The target is a response regulator receiver domain-containing protein from Flavobacterium.

Target sequence: MKKSVLIIDNDPIYRTISQKIIEKLDLAETIFVEKNGYTAIDFIINVLATKSKLPEIIFLDIEMPVMNGWEFMDEYCKIENTLLTGIEIYIVSSSISQVDKDKAKSYSEIKDFISKPLTIENLKTILG

Starting nanobody, numbered sequentially along the chain: EVQLVESGGGLVQAGGSLRLSCVASGITISELILAWYRQPPGNERDWVATIYEDLTYYADSVKGRFTVSRDNAKNTLYLQMNSLEPEDTATYYCWDQWNDIWGQGTLVTVSS

Folding the sequences together gives this model.
């Protein structure tokens, strides 16, 4: 069965391109988009409160205004709800530093770290 | 047979400009996910820019200096490279990501 996806990225062009590729390949049941960590946390809290459909896969940008990807992870991990345990989070970043890679590994919720841009091969592997 | 052929590379001094072309045959480019990649001497290929429909996206290292575009009537992808730096020296490839087809590349050398 196709998965529901949340894209958290401050770049509206990148969000749009990513969404269009996923839609054209028919790889997702539902695609949610959020522009920073703050709106993404709000989204998740609201979904839990209303018992709406949760994303199963999250693509998370690091460098975002208002609330960056690491701040999102810290707030996300404070949500103690068993419904979240099945969600796979992928960091998607334009910069690749060992510090960021090591930091990603300190979160058990983070499945992998991927260089931008997400390719068709990345999407088929993760969502296919 | 589907082919992508790059041209327009050459030797240019720092601060100069070049326009690369990638001509497609056997396939129509208008609905493809097309990209430019570059391979500096002795290094792996690095992403440069992507175009899908009318949307364009760029690597940080080339933002503001490079512009990707296409001409559907000529079935051609372009890369306009301005304010060239020696670090831009590489073989430049166009890529049809949808069908996983690469061009043969065109060499750009930027001298100081």
């Amino acid at each position: 069965m196709k998965k529901s996806v949340l894209i958290i990225d401050n770049d509206p062009i990148y969000r749009t391109i990513s969404q269009k590729i996923i839609e054209k390949l028919d790889l997702a049941e539902t695609i949610f988009v959020e522009k920073n960590g703050y709106t993404a946390i709000d989204f998740i809290i609201n979904v839990l409160a209303t018992k709406s459909k949760l994303p199963e896969i999250i693509f998370l940008d690091i460098e975002m205004p208002v609330m960056n990807g690491w701040e999102f992870m810290d707030e996300y991990c404070k949500i103690e709800n068993t419904l979240l345990t099945g969600i796979e989070i992928y960091i998607v970043s334009s910069s690749i530093s060992q510090v960021d890679k090591d930091k990603a590994k300190s979160y058990s919720e983070i499945k992998d770290f991927i260089s931008k841009p997400l390719t068709i091969e990345n999407l088929k592997t993760i969502l296919g | 047979e589907v082919q992508l052929v790059e041209s327009g590379g050459g030797l240019v001094q720092a601060g100069g400009s070049l326009r690369l072309s990638c001509v497609a045959s056997g396939i129509t480019i208008s609905e493809l996910i097309l990209a430019w990649y570059r391979q500096p001497p002795g290094n792996e290929r690095d992403w440069v820019a992507t175009i899908y429909e009318d949307l364009t996206y760029y690597a940080d290292s080339v933002k503001g200096r490079f512009t990707v575009s296409r001409d559907n009537a000529k079935n051609t992808l372009y890369l306009q490279m301005n304010s060239l730096e020696p670090e831009d020296t590489a073989t430049y490839y166009c890529w049809d990501q949808w069908n996983d087809i690469w061009g043969q590349g065109t060499l750009v050398t930027v001298s100081s």

Every structure and binding outcome described here comes from computation, not from measurement.

Q97I versus the starting design, in predicted binding: a large advantage to the starting design. Q97, in the binder's CDR3, lies against target T119 and I120 and makes a hydrogen bond to the backbone of I120. With isoleucine there, the model cannot place the binder reliably. Isoleucine might seem a natural partner for I120, but its side chain cannot form a hydrogen bond, and that bond probably helps to anchor the loop. The starting design remains the incumbent, the best so far and the basis for further changes.

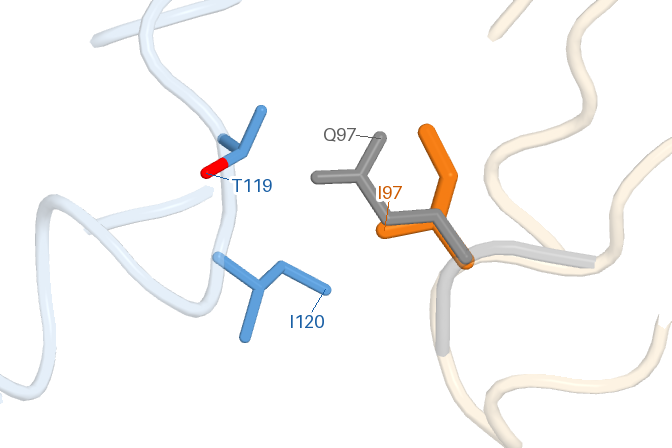
Q97I, overlaid on the earlier pose beside target T119 and I120, with the old side chain in gray, the new one in orange and target residues in blue. These views use one predicted model apiece and draw its polar contacts as dashes; the discussion ignores those that don't recur across predictions.

The thing to know about Y57D is that it is predicted to weaken the interaction with the target greatly. The binder's Y57, in CDR2, rests against target D11 and Y14, whereas the aspartate design has no dependable pose. The change removes a broad aromatic surface and brings a negative charge near the acidic D11, and either effect could account for the loss. Tyrosine stays.

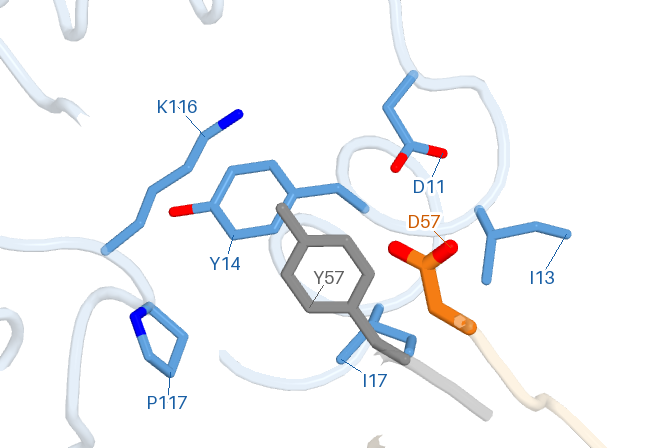
Y57D among target D11, I13, Y14, I17, K116 and P117.

Y57H is expected to make the binder bind the target worse. Histidine keeps the contact with target Y14 and forms a hydrogen bond to D11, which the tyrosine simply leans against. A new hydrogen bond need not be a net gain, since both partners must give up bonds to water to make it. The larger, less polar tyrosine ring seems to suit this site better, and it is retained.

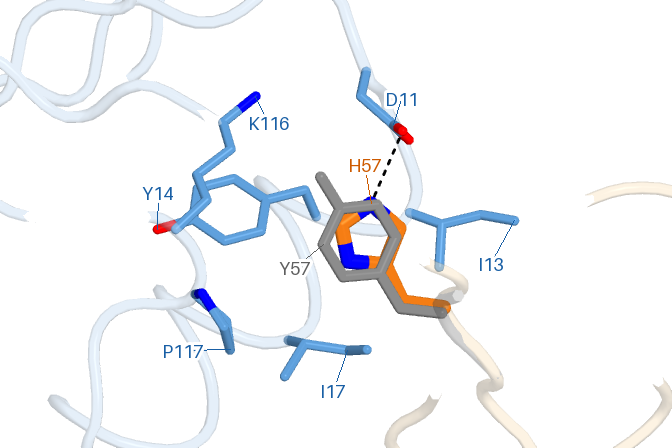
Y57H with target D11 and Y14 and their neighbours I13, I17, K116 and P117.

It seems from the prediction that the L55M design binds much less strongly than the incumbent. L55, in the binder's CDR2, nestles among I13, T16, I17 and K20 on a target helix. No trustworthy pose emerges with methionine. Both side chains are hydrophobic, so the likely distinction is shape: leucine is branched and compact, while methionine is longer and more flexible. The change is dropped.

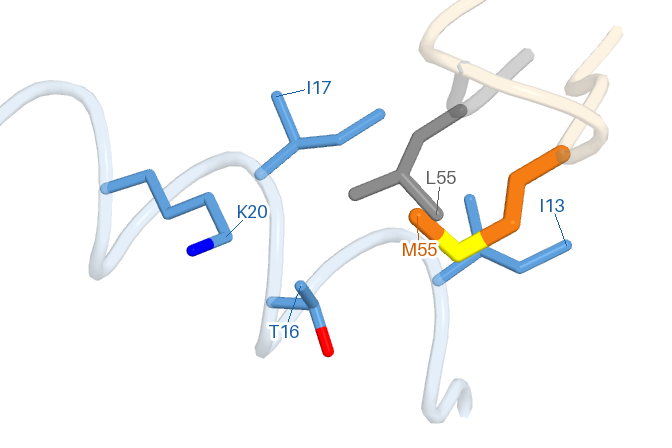
L55M against target I13, T16, I17 and K20.

If the binder undergoes W98D, its complex with the target is predicted to form more readily. The tryptophan, in CDR3, lies across target K24, L25 and I120. Aspartate gives up that packing and forms a salt bridge with K24.

The binder's other contacts adjust as well. The backbone of E31 gains a hydrogen bond to target K24, and I33 and Y52 now press against the same lysine, while E53 loses its packing against target K20 but keeps its salt bridge. The gain plausibly comes from pairing the charge of K24 and letting the neighbouring residues close around it. The W98D design becomes the incumbent.

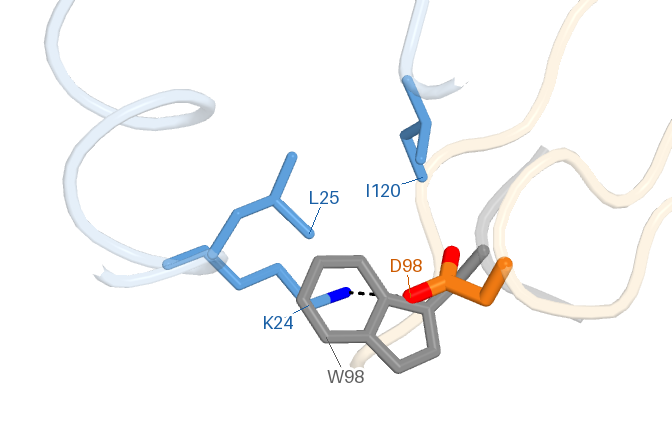
W98D near target K24, L25 and I120.

Y57H, now on the W98D background: a much worse binder, by prediction. In this incumbent, Y57 rests against target Y14. Histidine keeps that contact, again forms a hydrogen bond to target D11, and also reaches I13. The contacts alone do not explain so large a loss, but tyrosine is preferred on both backgrounds and remains in place.

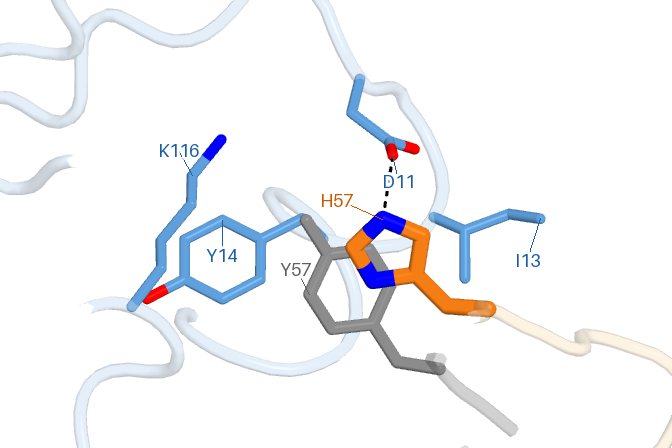
Y57H beside target D11, I13, Y14 and K116.

L32G versus the incumbent, in predicted binding: about a tie. The binder's L32, in CDR1, only grazes target K24, and glycine does the same. Removing the whole side chain makes little difference, which suggests that it contributes little to the interface. With no gain from the change, the incumbent keeps its leucine.

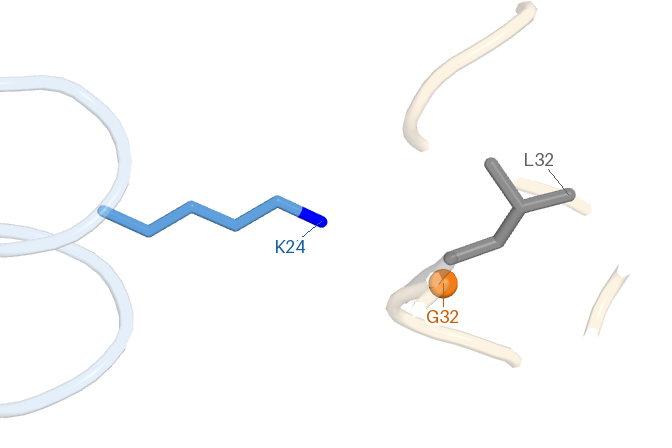
L32G next to target K24.

The notable thing about L55Q is that it sharply weakens the modelled interaction. In the incumbent, L55 fits against target T16, I17 and K20; with glutamine, the binder's position becomes uncertain. Glutamine brings a polar amide to a largely nonpolar patch and, like methionine, lacks the compact branched shape of leucine. The two results together suggest that being hydrophobic is not enough here and that the fit must be close. L55 is kept.

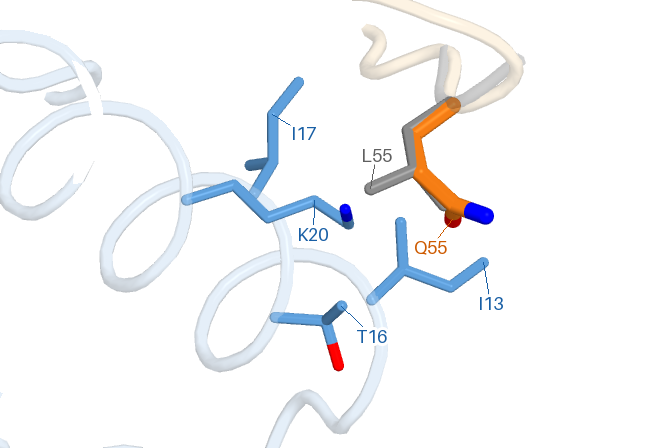
L55Q, superimposed on the earlier pose, with target I13, T16, I17 and K20.

E53Y makes the binder bind the target far worse, according to the model. E53, in CDR2, forms a salt bridge with target K20, and the tyrosine design finds no reliable placement. An aromatic ring can lie along a lysine side chain, but it offers no opposite charge. Loss of the charge pair is the simplest explanation, though the added bulk may also matter. Glutamate stays.

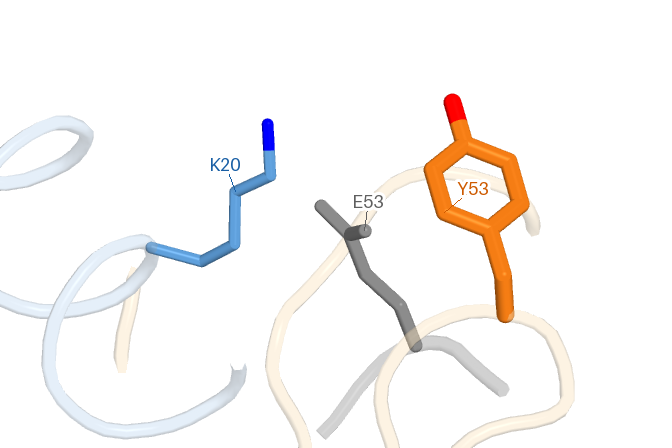
E53Y facing target K20.

The Y52V design appears, in the prediction, to bind much less strongly than the incumbent. The binder's Y52, in CDR2, spans target I17, K20, I21 and K24, and valine reaches only K20.

The effects spread across the binder. E53 gains packing against target K20, Y57 against I17 and W95 against I120. However, I33 loses contact with target I120, and Q97 loses its hydrogen bond to that residue's backbone. A small side chain apparently leaves a gap that the binder cannot close without disturbing other contacts. The incumbent stands.

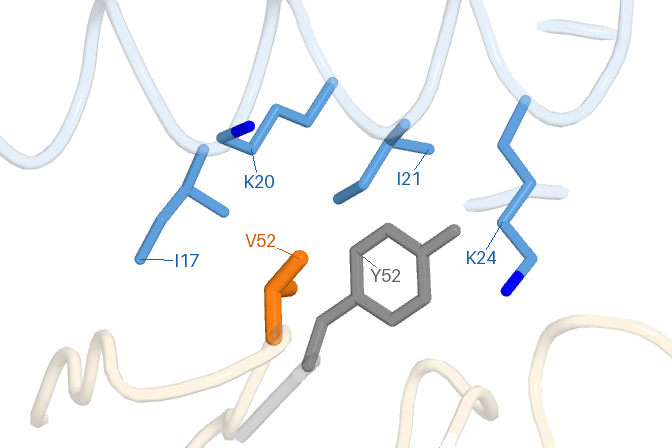
Y52V opposite target I17, K20, I21 and K24.

If the binder undergoes Y52L, its complex is expected to form far less readily. Leucine is larger than valine, yet of the tyrosine's partners it too retains only target K20. The binder's Y57 picks up target I17 and P117, but the hydrogen bond from Q97 to target I120 again disappears. A hydrophobic side chain alone seems unable to replace the reach and flat face of the ring, so Y52 is retained.

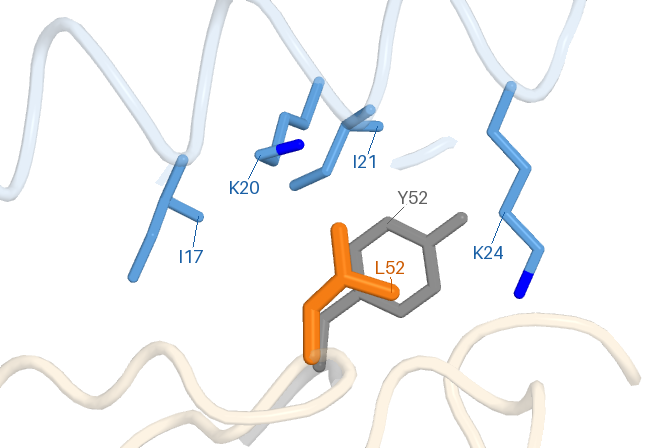
Y52L alongside target I17, K20, I21 and K24.

Y52R: a far worse binder in the prediction. Arginine has the length that valine and leucine lack, but the model gives no credible pose to compare with the tyrosine's. The change puts a positive charge near target K20 and K24 and offers I17 and I21 little nonpolar surface. All three replacements are consistent with a need for a large, uncharged ring, and the tyrosine stays.

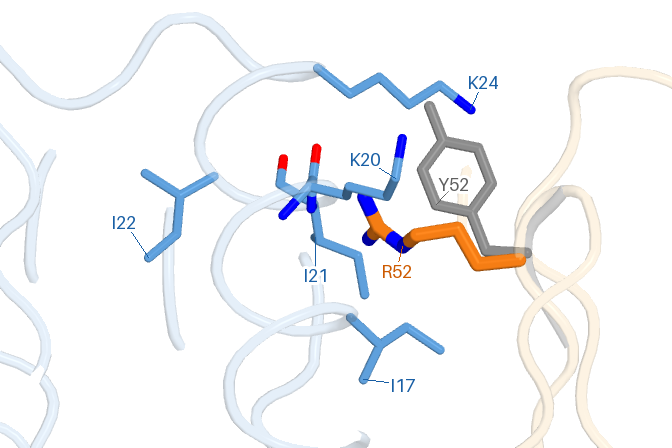
Y52R, placed on the earlier pose, among target I17, K20, I21, I22 and K24.

T50S versus the incumbent, in computed binding: a large advantage to the incumbent. The binder's T50, in CDR2, makes only glancing contact with target I17 and P117, yet with serine the binding pose is no longer well defined. Such light contacts do not readily explain the size of the effect. The methyl group that serine lacks may help to fill a nonpolar space or to support the neighbouring binder residues. The change is not kept.

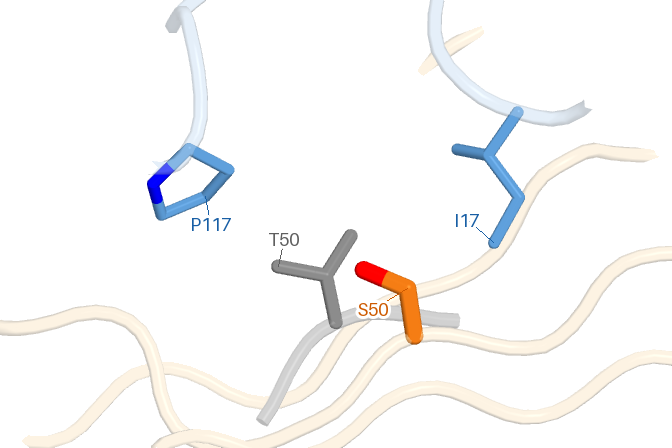
T50S near target I17 and P117.

The point to know about Q97L is that it greatly weakens the predicted interaction. Leucine lies against target I21 and I120 but cannot make the glutamine's hydrogen bond to the I120 backbone. Although the binder's D98 gains packing against target K24, I33 loses I120, and Y52 loses I17 and I21. As with isoleucine, a nonpolar side chain seems a poor exchange for a directional bond that helps to hold the binder in register. Q97 remains.

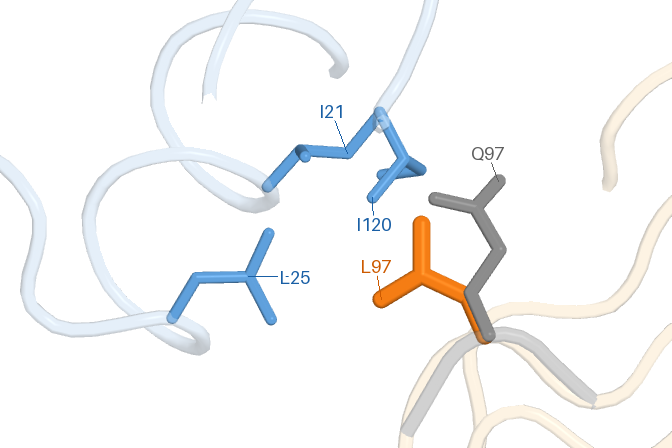
Q97L with target I21, L25 and I120, the earlier binder overlaid on the new pose.

Y57R is predicted to make the binder bind the target much worse. The tyrosine's contact with target Y14 gives way to a complex that cannot be modelled with any certainty. Arginine could in principle pair with target D11, but K116 is also nearby, and a flexible charged chain is an unlikely substitute for a ring. Acidic, basic and smaller aromatic side chains have each fallen short here, and tyrosine is carried forward.

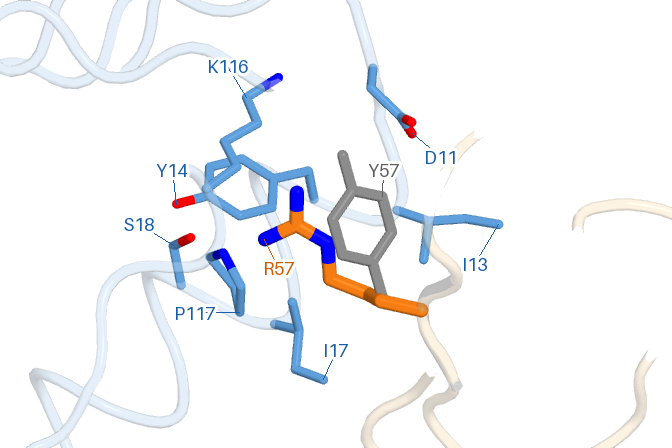
Y57R, set onto the earlier pose, amid target D11, I13, Y14, I17, S18, K116 and P117.

It seems that the I33W design has a far lower predicted affinity than the incumbent. I33, in the binder's CDR1, touches target I21, K24 and I120. Tryptophan keeps I21 and reaches I17 but loses K24 and I120. Target I17 also loses its contact with the binder's Y52 and gains one with Y57. The bulky ring probably crowds a space that isoleucine already fills well, and the change is discarded.

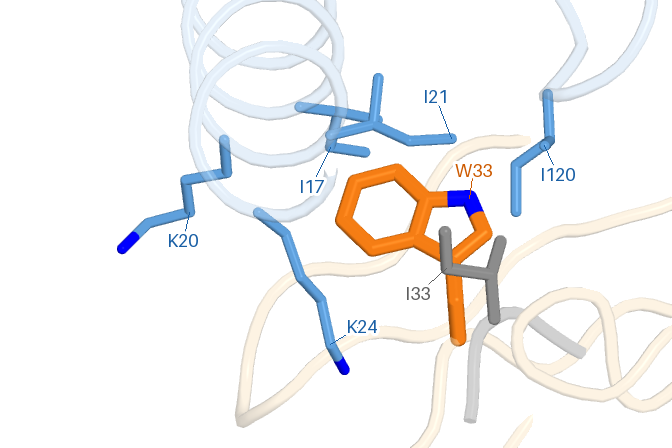
I33W surrounded by target I17, K20, I21, K24 and I120.

If the binder undergoes T50L, its complex should form more readily, the model predicts. Where threonine only brushes target I17 and P117, leucine sits firmly against both. The binder's Y57 also gains contact with target P117, and Q97 with T119. Leucine appears to fill a nonpolar space that threonine leaves partly empty, which fits the loss seen with the still smaller serine. This design becomes the incumbent.

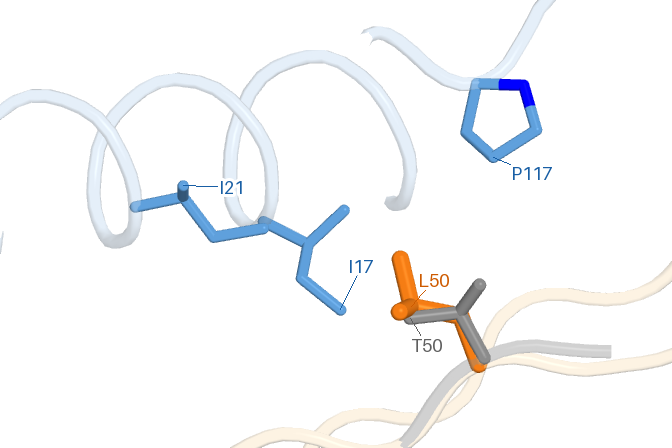
T50L beside target I17, I21 and P117.

The best design overall is W98D+T50L. It is predicted to bind far better than the starting nanobody, and its interface is modelled with confidence.

Final sequence: EVQLVESGGGLVQAGGSLRLSCVASGITISELILAWYRQPPGNERDWVALIYEDLTYYADSVKGRFTVSRDNAKNTLYLQMNSLEPEDTATYYCWDQDNDIWGQGTLVTVSS

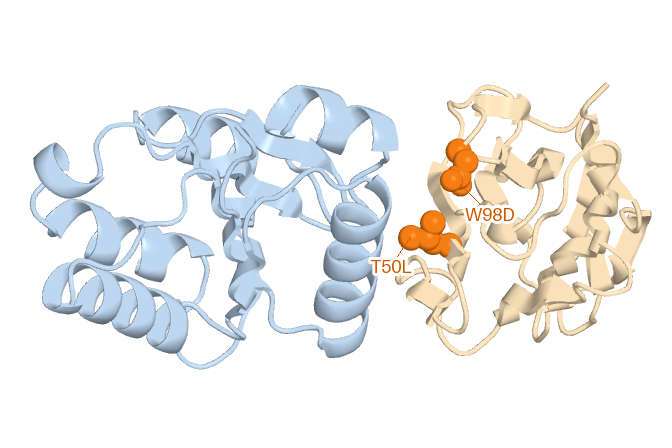
The whole final complex, with the target in pale blue, the binder in pale orange and the side chains changed by W98D+T50L as orange spheres.

For this target, the predictions favor a binder that closely covers the nonpolar surface formed by I17, I21, P117 and I120. On the binder, that means moderately sized, branched hydrophobic side chains at I33, L50 and L55, and tyrosines at 52 and 57. Y52 spans the target helix from I17 to K24, while Y57 meets target Y14 and P117. The binder's W47 and W95 also touch target P117 and T119, respectively, but their importance is untested.

Around this packing, the predictions favor specific polar partners: the binder's E53 for target K20, D98 for target K24, and Q97 for the backbone of target I120. The binder's E31 backbone adds a hydrogen bond to target K24, whereas the side chain at 32 appears dispensable. The changes to avoid are those that replace either tyrosine with a smaller or charged residue, swap L55 for a flexible chain, shrink position 50, crowd position 33, or trade the polar bonds at 53 and 97 for hydrophobic bulk.